User: How can a small protein grip a site where greasy strand side chains lie among charged residues and backbone groups that need hydrogen bonds? The target is an enoyl-CoA hydratase/isomerase family protein from Actinomycetes.

Target: MSTQADTSPRFSVTRTTPALWRVTFDNPPINLVDPLMVVELHQLLTEIEQDHHVAVIVFESANPDFFLNHVDVAADPSPLTALPTAPSPFHHWTNLLIRISKLPAVTISAIRGRARAAGSELALATDIRFASRERAILGQFEVGFAAIPGGGPSSRLPTIVGRGRALEILLGSRPVE

Starting binder, 72 residues: KKKLTDEEAELLVKVMLKLIKIDGYFDLDVDNDDDPFEDIIKYLSQLFPDVNFEDIAKDFDDFDIDDIDFDN

Predicted starting complex, target first:
């Protein structure tokens, strides 16, 4: 079987081919990043790091309005005990982003809807970023575009997507919550 | 990042083309004002300088993606 899918409560994995995996976030209602998602992502990254066939990974969302949202600060942190002890829960998230940036496969964020706070941080940690023309609302990309220090791909958004398109994304963004 | 084989690089180009031409995406990392395909090849060549993406992509037509089925 050349395609395998691992389903989890916070995302599913579709192995479209042995070389191409799709990771679909699905944490209703707004794809908050909770402790279980962090643990499941660390486990997935370990699987990816040990796989000898995967070459391209696409991160996407089952929710047309949200790629990924902010961290769920009210959620029970107890799932994090499955990970090595760290000085704070934020270390697990920061380490996850570093692990993503160093994966041996090419990572793509396919953003339909909003990528906010932690969600935009994950998108920036991947190698390549795509946005849906119809649905992309770049919350933290808009905020991070104005406020991110240094010169990452998001600091070049107006040049990358053109000034008219970047303005349309900024003006189309309205807080849902 | 690991060094990409030609087959892996071809897969990457096919995935990106499907996202742009079929799935209605645009690439946030490149300037898409004129020729998004040319800009993608340039960007990929910066990311993976040991891969000749121009050579890999020169035989692509509108849909050389029949080998990739995201629904399977």
């Amino acid at each position: 079987m050349s395609t395998q899918a691992d389903t989890s409560p916070r995302f599913s994995v579709t192995r479209t081919t042995p070389a191409l995996w799709r990771v679909t976030f699905d944490n209703p209602p707004i794809n908050l990043v909770d402790p279980l998602m962090v643990v499941e992502l660390h486990q997935l990254l370990t699987e990816i790091e040990q796989d000898h066939h995967v070459a391209v990974i696409v991160f996407e969302s089952a929710n047309p309005d949200f790629f990924l949202n902010h961290v769920d600060v009210a959620a029970d942190p107890s799932p994090l005990t499955a990970l090595p002890t760290a000085p704070s829960p934020f270390h697990h998230w920061t380490n996850l982003l570093i692990r993503i940036s160093k994966l041996p496969a090419v990572t793509i964020s396919a953003i339909r809807g909003r990528a906010r706070a932690a969600g935009s941080e994950l998108a920036l940690a991947t190698d390549i970023r795509f946005a849906s023309r119809e649905r992309a609302i770049l919350g933290q990309f808009e905020v991070g575009f104005a406020a991110i220090p240094g010169g990452g791909p998001s600091s070049r958004l107006p040049t990358i997507v053109g000034r008219g398109r970047a303005l349309e994304i900024l003006l189309g963004s309205r807080p849902v919550e | 990042k690991k060094k990409l084989t030609d087959e892996e690089a071809e897969l990457l180009v096919k995935v990106m083309l499907k996202l742009i031409k079929i799935d209605g995406y645009f690439d946030l990392d490149v300037d898409n004002d004129d020729d998004p395909f040319e800009d993608i090849i340039k960007y990929l060549s910066q990311l993976f300088p040991d891969v000749n993406f121009e050579d890999i992509a020169k035989d692509f037509d509108d849909f050389d993606i029949d080998d990739i089925d995201f629904d399977n």

Model: It must cover the nonpolar surface without stranding polar groups. All structures and binding effects here are computed, not measured. Each trial alters the binder and is compared with the baseline, the best design so far.

User: Is complex formation favoured or disfavoured by L12A, G24A, F26V and D29T?

Model: Strongly disfavoured, in the prediction. Ala12 no longer reaches target Val56, Val26 loses packing against target Ser132, Arg133 and Arg165, and Thr29 cannot keep the salt bridge to target Arg129. The binder also shifts position.

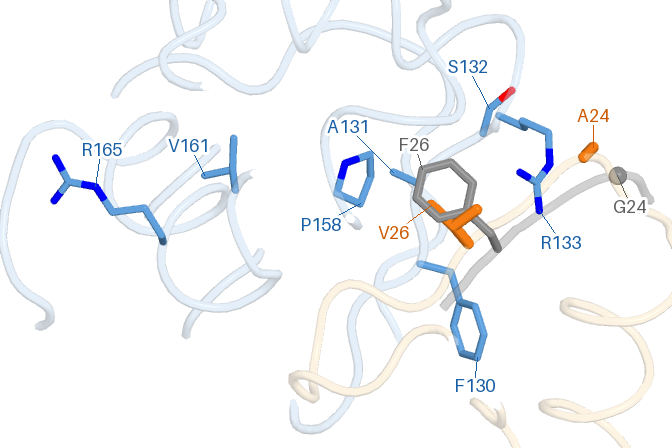
F26V and G24A near target Ala131, Ser132 and Arg133, with old side chains gray, new ones orange and the target blue. The close-ups each come from a single predicted structure, whose polar contacts are dashed; the text goes by what most predictions agree on, which may be fewer bonds.

User: Should K2Y, L11Q and I20V keep, gain or lose binding?

Model: They are predicted to lose binding. Tyr2 gives up a hydrogen bond to target Val54's backbone, and polar Gln11 loses leucine's packing on target Ala19 and Val56. Val20 still meets target Phe130.

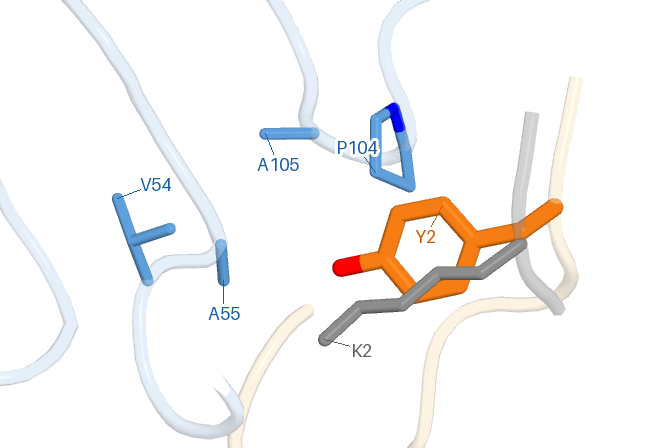
K2Y beside target Val54, Pro104 and Ala105.

User: Do D23E, F26Y, D27F and Y43F leave binding intact?

Model: Yes, and they improve predicted binding, making this the baseline. Phe27 adds target Ile128 to its Phe130 contact, while Phe43 trades a hydrogen bond to target Asp127's backbone for packing on Ile128. Covering that greasy patch plausibly helps. Tyr26 keeps its backbone bond to target Ala131; Glu23 has no steady partner.

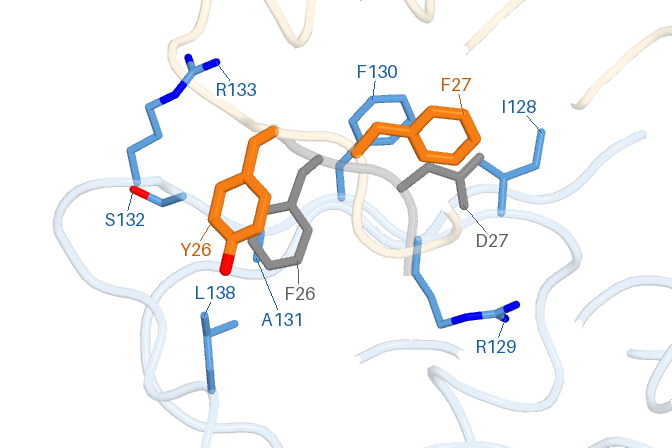
F26Y and D27F along target Ile128 to Arg133.

User: Do K3Y, L11W, E23D and Y25F reduce affinity?

Model: Yes, computed affinity falls sharply. Bulky Trp11 leaves target Val56 for Thr17, and Phe25 loses a hydroxyl but keeps its packing partners. Asp23 gains a backbone hydrogen bond to target Arg112. These contacts hardly explain so large a drop.

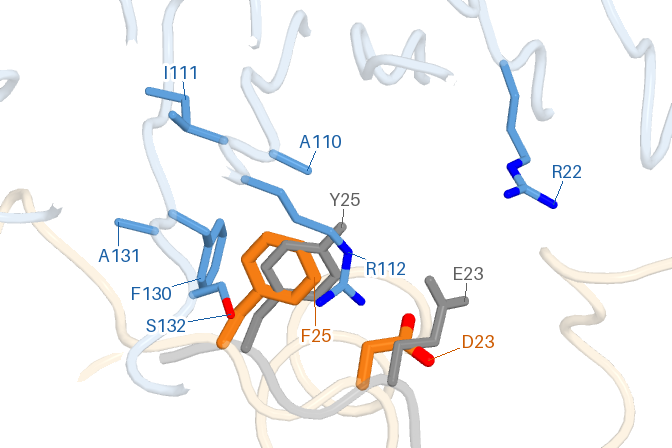
Y25F and E23D near target Ala110, Arg112 and Phe130.

User: Characterise the effect of L12K, M16Y, D29Q and D31Q.

Model: Very unfavourable: predicted binding suffers badly. No reliable bound arrangement emerges, so explanations are tentative. Lys12 puts charge where leucine meets target Val56 and Val106, Tyr16 may crowd target Ile128 and Phe130, and Gln29 removes the charge facing target Arg129.

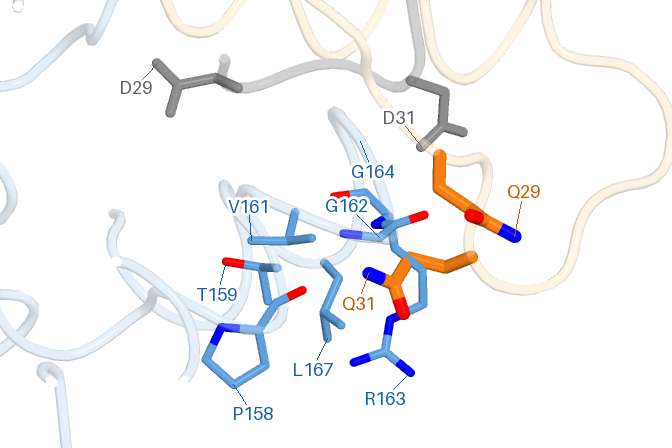
D29Q and D31Q, overlaid on the baseline pose, near target Arg163 and Gly164.

User: Do Q46R, F63V and F70L favour or disfavour the complex?

Model: Neither; predicted formation is about the same. Binder positions 46 and 63 have no steady target contact. Leu70 only grazes target Thr16, Thr17 and Leu20, suggesting that phenylalanine's packing there is dispensable.

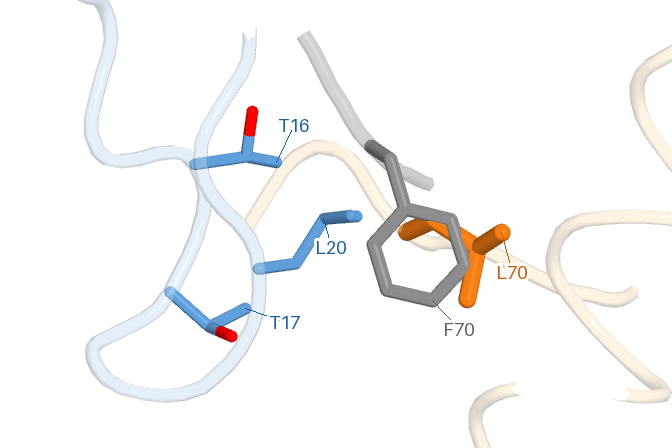
F70L beside target Thr16, Thr17 and Leu20.

User: Is binding kept with K1I, E23P, V30I and F70W?

Model: A loss is expected. Ile1 forfeits lysine's salt bridge to target Asp127 and hydrogen bonds to the target backbone at Leu103 and Ala105. Pro23 may strain the binder's helix. Trp70 reaches target Arg22 and Val58, and the binder shifts.

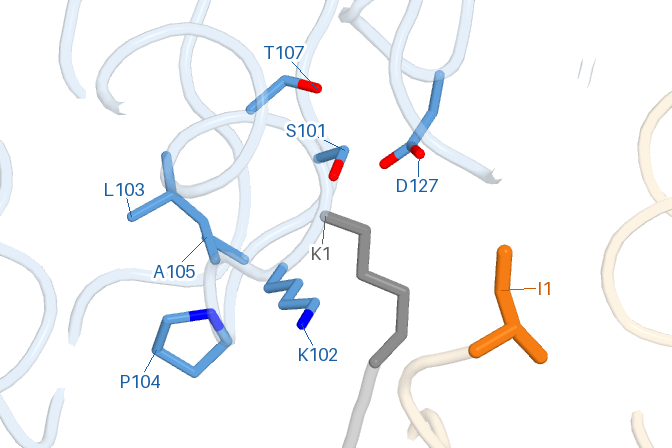
K1I near target Leu103, Ala105 and Asp127.

User: Does binding survive K1R, E8P, D29N and Q46L intact?

Model: No, modelled binding is impaired. Arg1 keeps the positive charge but none of lysine's steady contacts. Neutral Asn29 only brushes target Arg129, so two salt bridges disappear. Pro8 still rests on target Ala55.

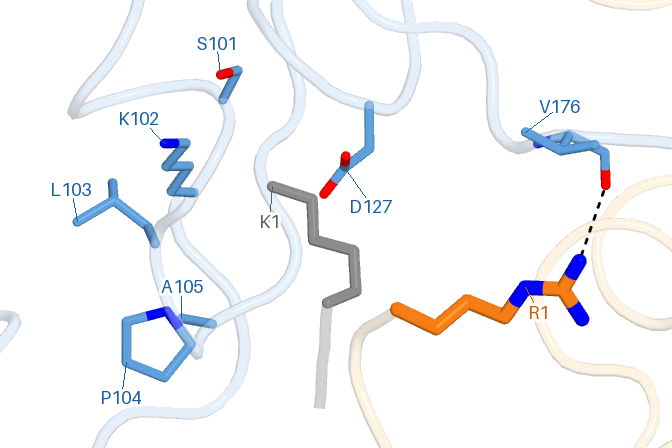
K1R near target Leu103, Ala105 and Asp127.

User: Do K18I, F70L and D71N lower affinity?

Model: No, predicted affinity seems steady. Ile18 has no lasting target contact, Leu70 again loosens the tail's packing, and Asn71 is as peripheral as the aspartate it replaces. Binder Leu19 picks up target Ile108.

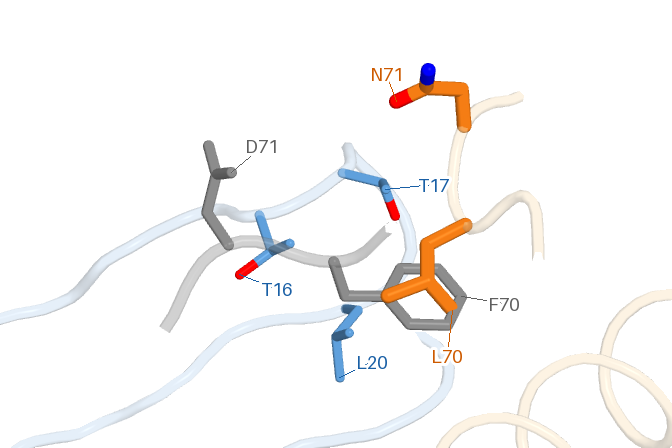
F70L and D71N near target Thr16, Thr17 and Leu20, with the old binder overlaid on the new pose.

User: Characterise K3P, M16L and E23M.

Model: Unfavourable: computed binding suffers. Leu16 keeps target Ile128 and Phe130 and adds Ile108, while the other two positions lack steady contacts before and after. The contacts leave this loss unexplained.

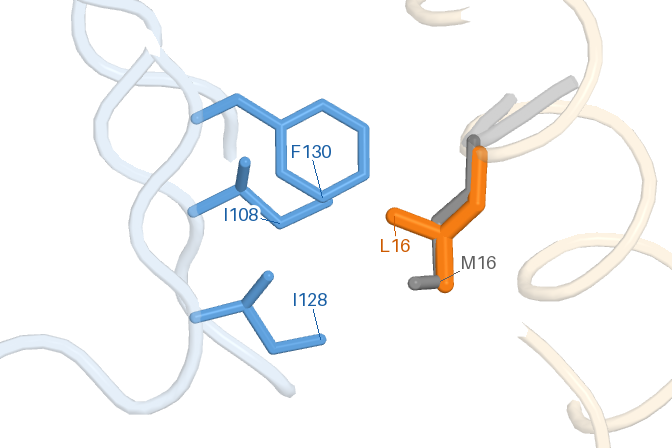
M16L against target Ile108, Ile128 and Phe130.

User: Is association favoured by L11Q, F48K and N72K?

Model: It is predicted to be essentially unaffected. Gln11 swaps nonpolar packing for a hydrogen bond to target Thr17, and Lys48 leaves target Val106. Binder Leu47 gains target Asp127 and Ile128, perhaps compensating. L11Q alone therefore may not explain the earlier loss.

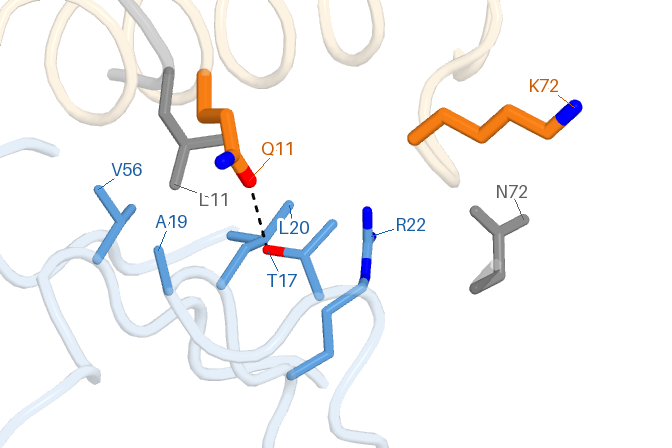
L11Q and N72K, with target Thr17, Ala19, Arg22 and Val56.

User: Should I expect K1V, L12E, L28I and D71Q to keep, gain or lose binding?

Model: Expect a large loss. The complex cannot be placed with confidence. Plausibly, Glu12 is ill suited to target Val56 and Val106, and Val1 cannot pair with target Asp127, but neither substitution is isolated.

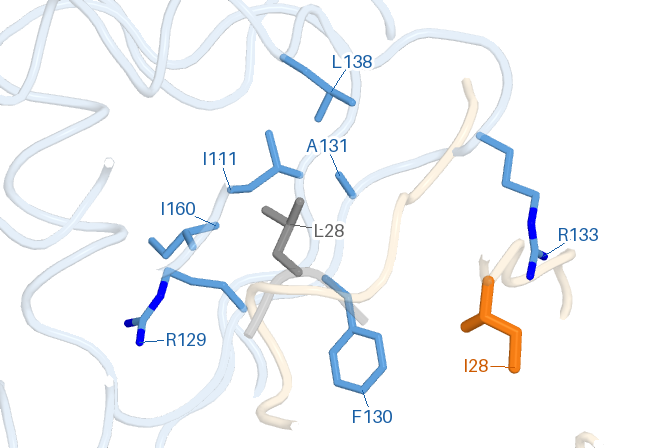
L28I, overlaid on the baseline pose, near target Arg129, Phe130 and Ala131.

User: Do L28V, F43R and F70W leave binding intact?

Model: No, they weaken predicted binding. Arg43 abandons target Ile128 and sits near target Arg129, where like charges may repel. Val28 preserves leucine's contacts, and Trp70 moves onto target Arg22 and Val58.

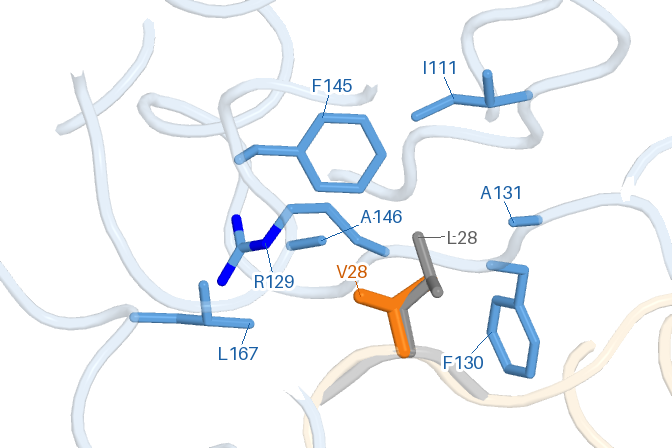
L28V beside target Arg129, Phe130 and Ala131.

User: Does affinity drop with K2L, L4R and F43S?

Model: Yes, modelled affinity decreases. Little Ser43 loses target Ile128, and binder Lys1 loses its bonds to the backbone of target Leu103 and Ala105. Leu2 and Arg4 both touch target Val106, apparently without making up the difference.

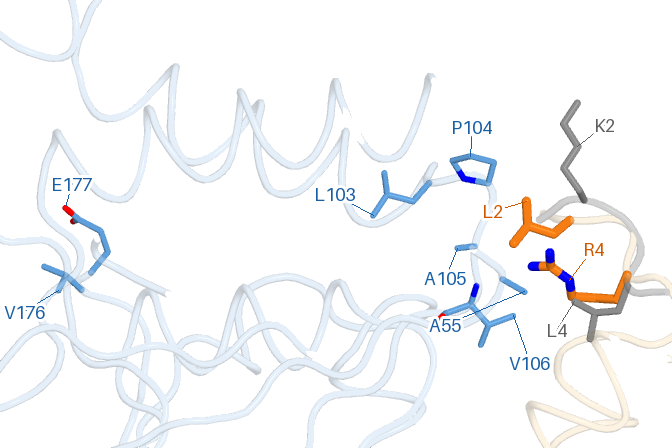
K2L and L4R near target Pro104, Ala105 and Val106.

User: Characterise L28D, F70K and N72D.

Model: Neutral: predicted binding is about unaltered. Yet Asp28 loses leucine's packing and backbone bond to target Arg129, binder Asp29 loosens from that arginine, and Lys70 scarcely reaches the target. The binder shifts, and its Val15, Leu19 and Leu47 gain nonpolar contacts that may offset this.

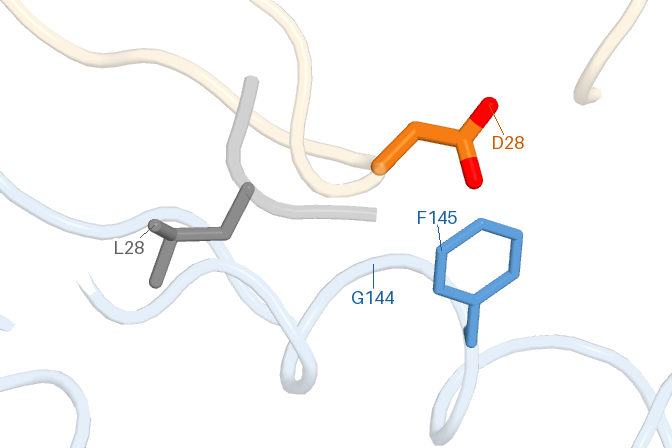
L28D near target Gly144 and Phe145, with the old binder overlaid on the new pose.

User: Do L4V, K21Y and F70L favour or disfavour formation of the complex?

Model: They favour it in the prediction, and become the baseline. Val4 and Leu70 pack less than their predecessors, and Tyr21 has no steady contact. Binder Lys2 takes over Lys1's bonds to target Leu103 and Ala105 and meets target Asp127. That rearrangement may help, though the cause is uncertain.

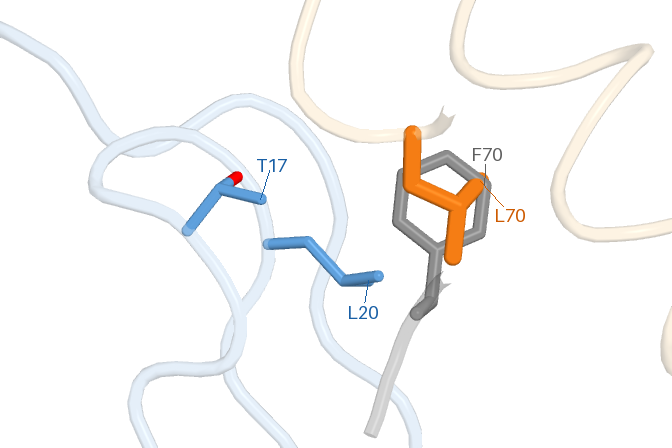
F70L near target Thr17 and Leu20, with the old binder overlaid on the new pose.

User: Which design is best overall, and what does this target want?

Model: That last baseline, carrying L4V, K21Y, D23E, F26Y, D27F, Y43F and F70L: KKKVTDEEAELLVKVMLKLIYIEGYYFLDVDNDDDPFEDIIKFLSQLFPDVNFEDIAKDFDDFDIDDIDLDN

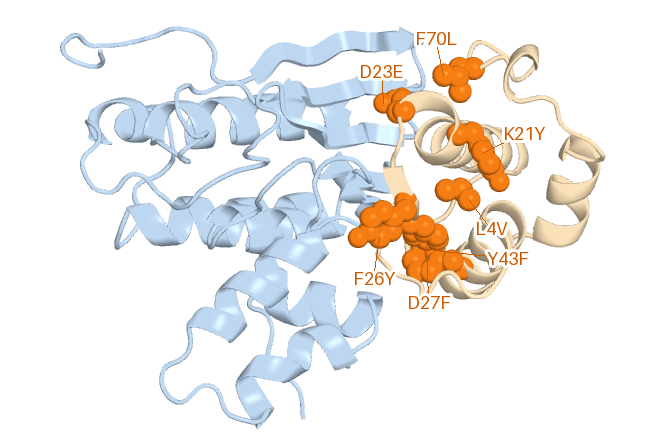
The final complex, with the target pale blue, the binder pale orange and substituted side chains as orange spheres.

Substitutions always come in groups, so individual preferences are inferences. The predictions favour a nonpolar helix face, with binder Leu12 on target Val56 and Val106, and Met16, Leu19 and Ile20 around target Phe130. They favour aromatic rings at binder positions 25 to 27, with backbone bonds along target Arg129 to Arg133, and Phe27 and Phe43 covering target Ile128.

At the edges, they favour an amino-terminal lysine reaching target Asp127 and the nearby backbone, and binder Asp29 facing target Arg129. Binder positions 28 and 70 tolerate some change.

Avoid shrinking or charging binder position 12, neutralising position 29, or placing arginine or serine at 43: each accompanies weaker predicted binding.